# Tuning an antibody Fv against an Algoriphagus receiver domain

The target was a response regulator receiver domain-containing protein from Algoriphagus, possibly just one domain of the full protein. The binder was an antibody Fv with a heavy chain (HC) and a light chain (LC).

Target sequence: MSDTKKILVGEDSSVIINLTKSVLAFENYQMKAARNGKQVLDMLDKEDFDLILMDISMPVMDGALCTQEIRKLEDEKKSKIPIIAISGNVHNYTMDELRKFGFDDFIQKPLDFDKVLATVKKHLN

Starting Fv: VH: EVQLQESGPGLVKPGGSLSLSCAASGFTFNDYWMSWVRQTPERGLEWVAYIRVSGETRYAPSTVKGRFTVSRDNAKNTLYLQMNSLTSEDTAVYYCAAMPTKQATVFEYWGQGTLVTVSS VL: DIQMTQSPASLSASVGDRVTITCRASENIYDILAWYQQKPGKSPKLLVYNADTLEEGVPSRFSGSGSGTDFSLTISSLQPEDFATYYCQHGKGGPLTFGSGTKLEIK

Residues are numbered sequentially along each chain, and those without an HC or LC label belong to the target. All structures and outcomes here came from computation, not from experiments.

The site combined helical residues K21, S22, A25, F26, E27, F113, D114, L117 and K121 with the loop residues P110, L111 and D112. At the start, HC W33 lay against F26, F113, D114 and L117 and hydrogen-bonded to D114, while HC Y50 also met F26. The HC CDR-H2 loop faced E27 and K121, CDR-H3 ran along D112 to D114, and the LC reached N18, K21 and S22.

A script picked the substitutions, building each candidate on the best design so far, the incumbent.

## LC L96F

After LC L96F, the predicted affinity for the target was higher. The leucine in CDR-L3 had only grazed F26, whereas phenylalanine packed against it. A larger aromatic side chain probably filled spare room beside the target's ring. This candidate became the incumbent.

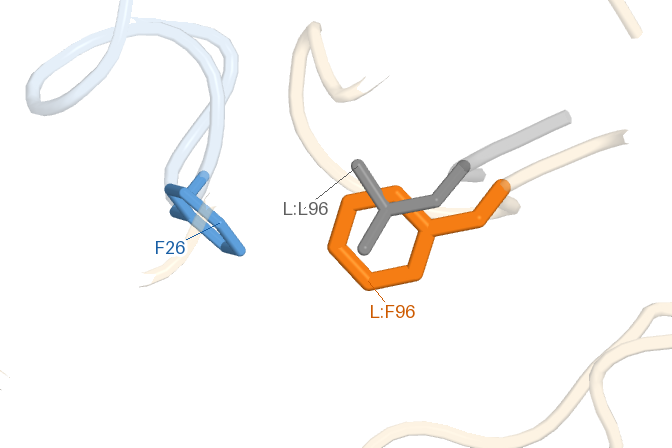
LC L96F beside target F26, with the old side chain in gray, the new one in orange and target residues in blue. Dashes in these pictures mark polar contacts in a single prediction; some don't hold up in repeat predictions, and the text doesn't count them.

## LC G94A

Relative to the incumbent, LC G94A seemed to disfavor complex formation in the model. Both glycine and alanine merely brushed F26, so the contacts did not explain the loss. The CDR-L3 loop may have needed glycine's backbone freedom, and the glycine stayed.

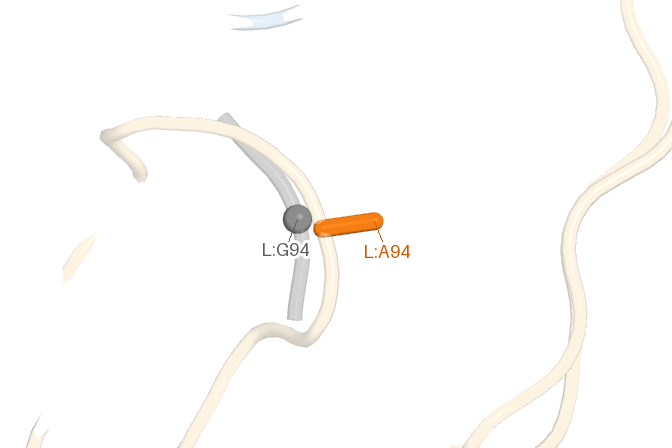
Close-up of LC G94A, with no target residue near enough to draw.

## LC G91R

Our model estimated that LC G91R sharply diminished binding. This CDR-L3 glycine had sat at the fringe of F26, and with arginine the complex could not be placed reliably. A long, charged side chain may have had nowhere to go, and it was dropped.

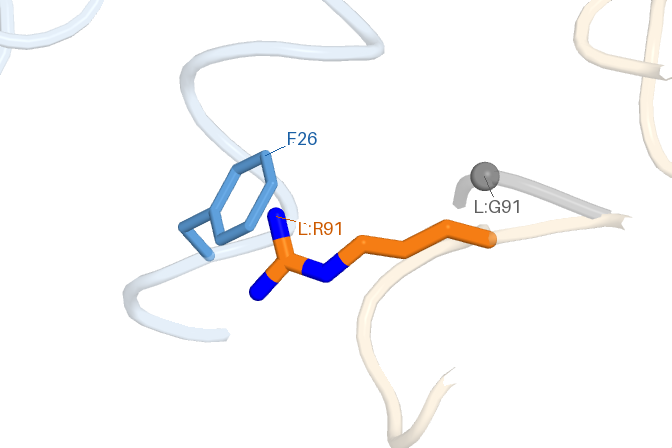
LC G91R near F26, with the variant laid onto the earlier design's pose.

## LC G91H

The LC G91H change was predicted to hurt binding badly. Histidine skimmed S22 instead of F26. Elsewhere, HC T105 gained packing on F26 and HC A104 lost its hold on F113. Together with the arginine result, this suggested little room for bulk at LC position 91, so glycine remained.

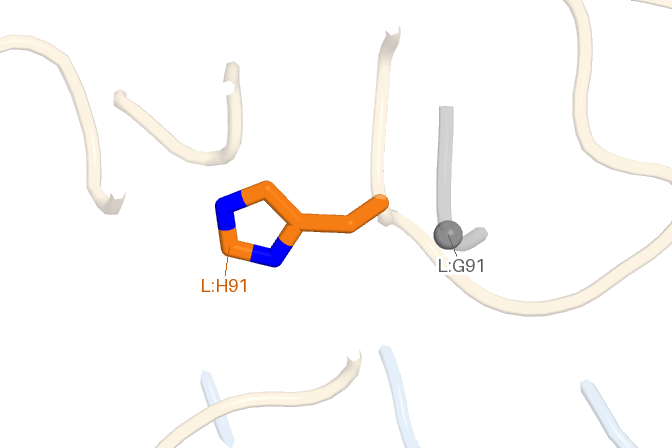
Close-up of LC G91H, with no target residue within drawing range.

## HC R58Y + HC T101S

The HC R58Y + HC T101S variant, set against the incumbent, was a weaker predicted binder. In CDR-H2, tyrosine gave up the arginine's salt bridge to E27 and found no stable partner. In CDR-H3, serine kept the threonine's hydrogen bond to D112 and its backbone bond to F113, but no longer packed on D114. This candidate alone could not say which loss mattered, and the pair was set aside.

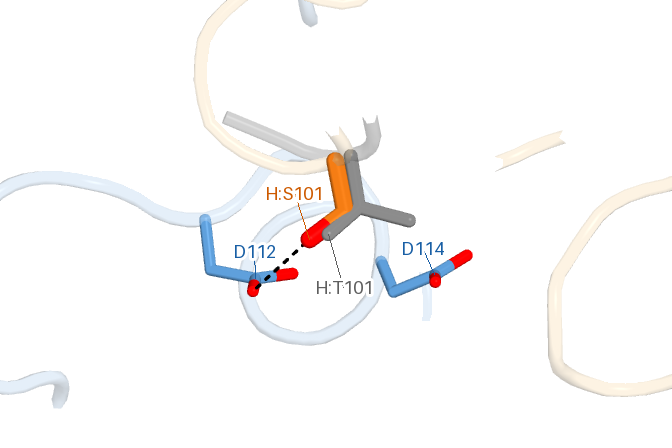
HC T101S, one of the two substitutions, beside D112 and D114.

## HC T101M

Honestly, the HC T101M mutant looked like a big step backward in the prediction. Threonine had tied CDR-H3 to D112, F113 and D114, while methionine left the model without a dependable binding arrangement. Methionine is longer and has no hydroxyl, so it plausibly both crowded the spot and removed a hydrogen bond. Threonine was kept.

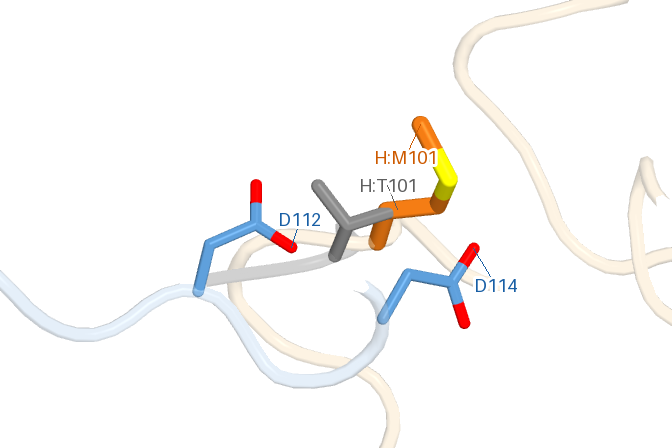
HC T101M with target residues D112 and D114.

## LC G93W

After LC G93W, the computed affinity was far lower. The CDR-L3 glycine had lightly touched A25 and F26, and the tryptophan version had no convincing docked structure. The large indole probably could not fit where the loop passed the target helix. The incumbent stood.

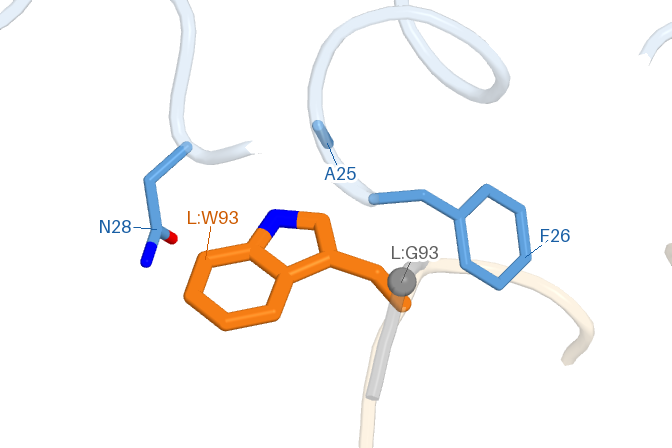
LC G93W next to A25, F26 and N28.

## HC R52G

Relative to the incumbent, HC R52G was predicted to strongly disfavor complex formation. The arginine had formed a salt bridge with E27, and with glycine the Fv's placement became uncertain. Losing that charge pair was a likely cause, though glycine could also have loosened CDR-H2. Arginine stayed.

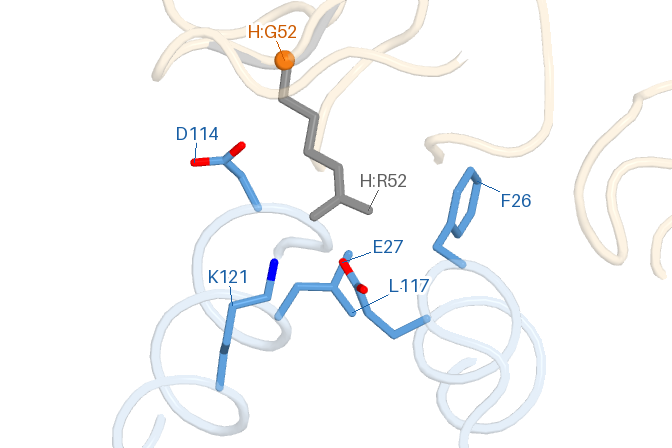
HC R52G laid onto the earlier design's pose, with F26, E27, D114, L117 and K121.

## HC T105S

Our model estimated that HC T105S left binding about the same. This CDR-H3 threonine had packed on F113, while serine made only glancing contact with F26 and F113. Its methyl group apparently contributed little. With nothing gained, the incumbent kept threonine.

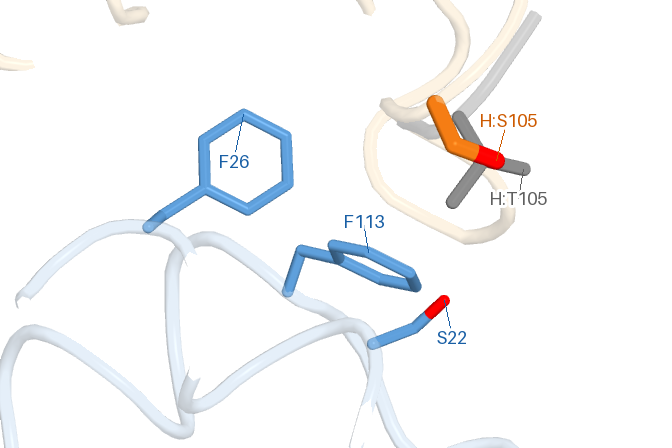
HC T105S among S22, F26 and F113.

## HC R58Y

The HC R58Y change, this time alone, was predicted to help binding. Tyrosine traded the salt bridge to E27 for faint contact with E27 and K121, which did not obviously explain a gain. One possibility was that a neutral, polar side chain suited these oppositely charged neighbors better than another positive charge.

The candidate became the incumbent. Its result also pointed to HC T101S as the likely liability in the earlier pair.

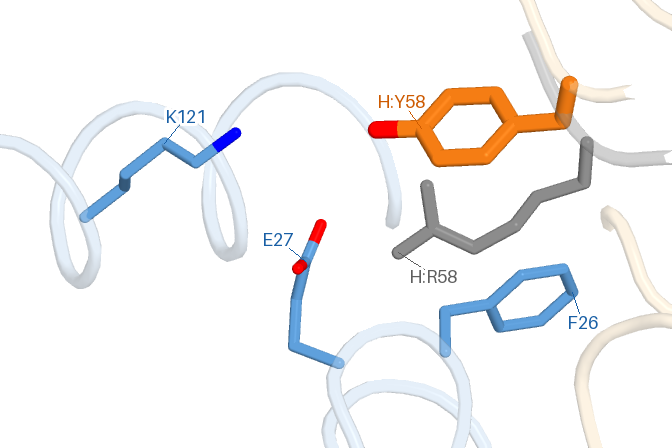
HC R58Y with F26, E27 and K121.

## LC Y30D + LC I32V

The LC Y30D + LC I32V variant was a stronger predicted binder than the incumbent. In CDR-L1, tyrosine had rested against K21, and aspartate now formed a salt bridge with it. The smaller valine eased away from S22, where isoleucine had packed. Across the interface, HC Y58 gained a hydrogen bond to K121.

Pairing an acid with the lysine was an appealing explanation, but neither substitution was tested alone. Both were carried forward in the new incumbent.

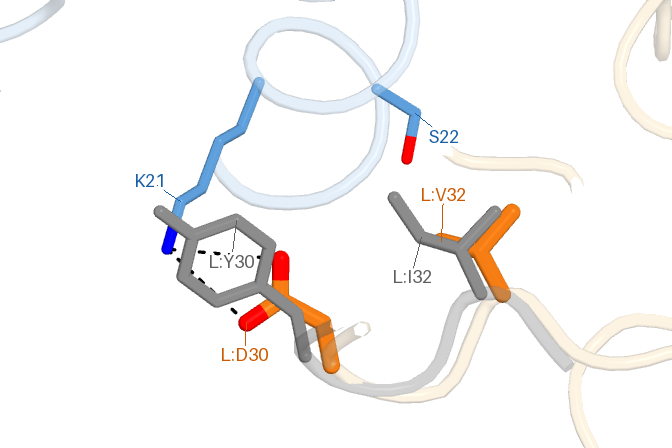
LC Y30D + LC I32V facing K21 and S22.

## HC T105M

Honestly, the HC T105M mutant looked like a major setback in the model. Methionine packed on F26 and F113, as threonine did in the incumbent, but its surroundings changed. HC W33 lost F26, HC T101 lost its packing on D114, and the HC Y58 bond to K121 disappeared.

New packing arose between HC R52 and L117, HC T101 and F113, and HC K102 and D112, without making up the difference. The longer side chain may have pushed the interface out of register, and it was not kept.

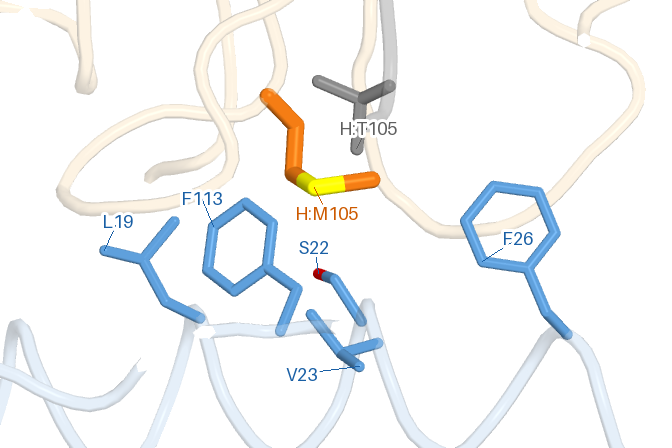
HC T105M with L19, S22, V23, F26 and F113.

## HC A104P

After HC A104P, the modelled affinity was much lower. Alanine had nestled against F113, and the proline version yielded no trustworthy complex. Proline restricts the backbone and removes its amide hydrogen, either of which could have disturbed CDR-H3. Alanine remained.

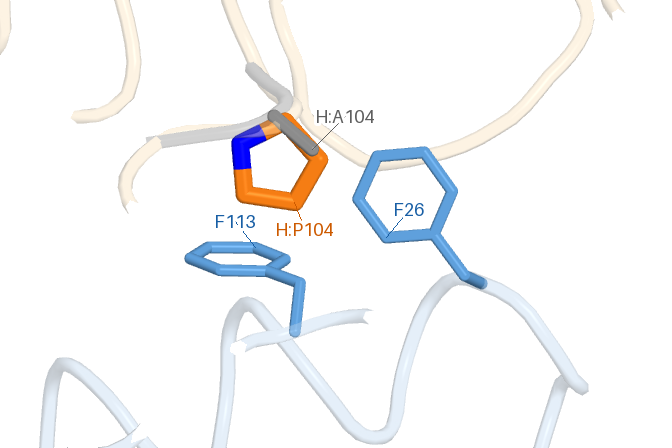
HC A104P near F26 and F113, laid onto the earlier design's pose.

## HC T105I

Relative to the incumbent, HC T105I seemed to heavily disfavor complex formation in the prediction. Isoleucine kept F26 and F113 and reached L19 and S22 as well. HC T101 picked up F113, HC K102 picked up D112, and LC D30 met N18. However, HC V53 and HC T101 both lost packing on D114, and HC Y58 lost its bond to K121.

With serine tolerated and both larger hydrophobic residues penalized, this position appeared to need something small, whatever local contacts extra bulk offered. Threonine stayed.

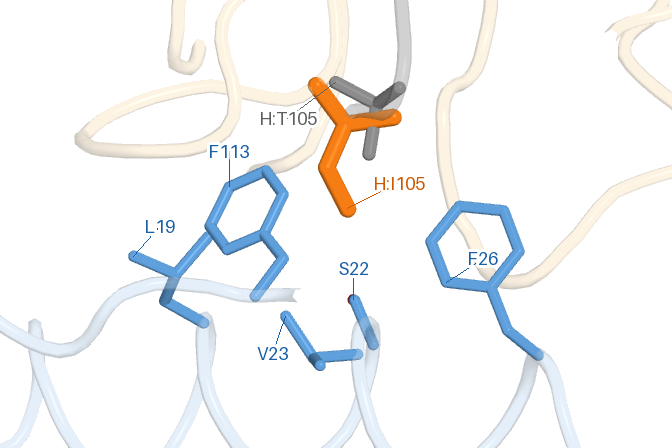
HC T105I surrounded by L19, S22, V23, F26 and F113.

## HC Q103V

Our model estimated that HC Q103V greatly diminished binding. Glutamine had only brushed F113, and valine made no lasting target contact. The Fv shifted on the target, and the HC Y58 bond to K121 was lost. So light a contact hardly explained the drop, but branched valine may have altered the shape of CDR-H3. The candidate was discarded.

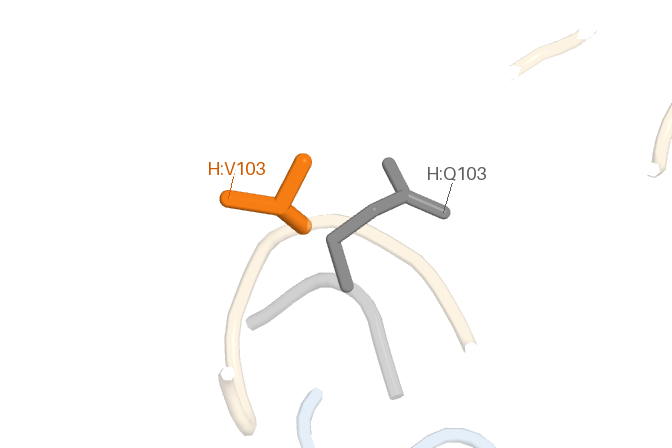
HC Q103V with the old binder laid onto the new pose and no target residue close enough to draw.

## HC K102Q + HC Q103Y

The HC K102Q + HC Q103Y change was predicted to hurt binding severely. The lysine had skirted P110, L111, D112 and F113, and the glutamine had grazed F113. The double mutant could not be docked with confidence. Removing a positive charge near D112 or adding a bulky ring could each have been responsible. Neither substitution was kept.

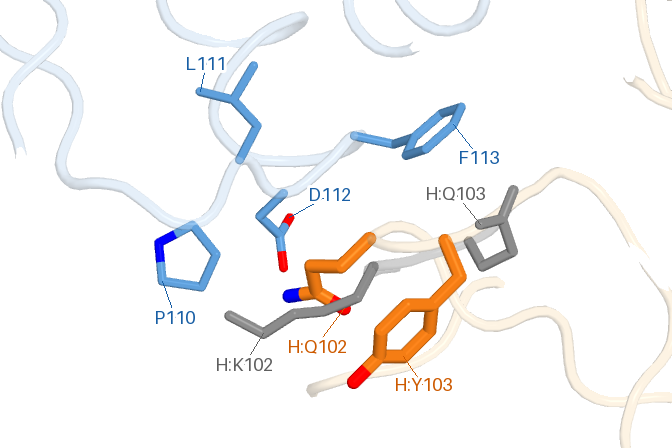
HC K102Q + HC Q103Y laid onto the earlier design's pose, beside P110, L111, D112 and F113.

## HC R52N + LC G91Y

The HC R52N + LC G91Y variant, set against the incumbent, was a far weaker predicted binder. HC R52 had bridged to E27, despite sitting near the like-charged K121, and LC G91 had just touched F26. No reliable arrangement emerged for the variant. Both positions had resisted other replacements, so either substitution might have been enough. The incumbent was unchanged.

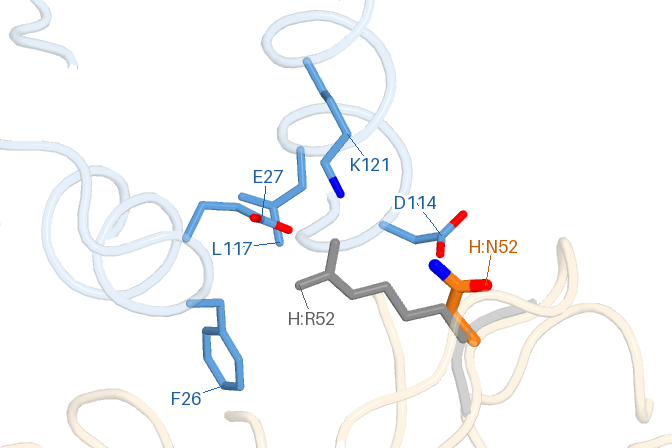
HC R52N laid onto the earlier design's pose, with F26, E27, D114, L117 and K121.

## The final design

The overall best carried HC R58Y + LC Y30D + LC I32V + LC L96F. Its predicted binding was far better than that of the starting Fv, and its interface was modelled with confidence.

Final Fv: VH: EVQLQESGPGLVKPGGSLSLSCAASGFTFNDYWMSWVRQTPERGLEWVAYIRVSGETYYAPSTVKGRFTVSRDNAKNTLYLQMNSLTSEDTAVYYCAAMPTKQATVFEYWGQGTLVTVSS VL: DIQMTQSPASLSASVGDRVTITCRASENIDDVLAWYQQKPGKSPKLLVYNADTLEEGVPSRFSGSGSGTDFSLTISSLQPEDFATYYCQHGKGGPFTFGSGTKLEIK

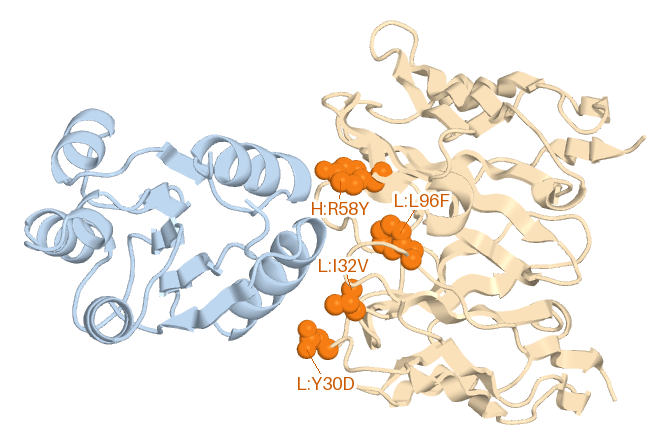
The whole final complex, with the target in pale blue, the binder in pale orange and side chains that differ from the start as orange spheres.

## What this target wants from a binder

The predictions favored aromatic packing around F26, supplied by HC W33, HC Y50 and LC F96. HC W33 also covered F113 and L117 and hydrogen-bonded to D114, although neither it nor HC Y50 was varied.

Around that core, they favored matched polar partners. HC R52 paired with E27, HC E56 (also untested) paired with K121, and neutral HC Y58 hydrogen-bonded to both target residues. LC D30 supplied an acid for K21, though its benefit was seen only together with LC V32.

Along D112 to D114, the model preferred threonine at HC 101, which combined hydrogen bonding with close packing. Beside F113 it favored small side chains: alanine at HC 104 and threonine or serine at HC 105.

The predictions argued against replacing the glycines at LC 91, 93 and 94, removing HC R52, adding bulk at HC 101 or 105, or putting proline at HC 104. The changes tried at HC 102 and 103 also fared poorly, so a light contact with the target was no sign that a position was free to change.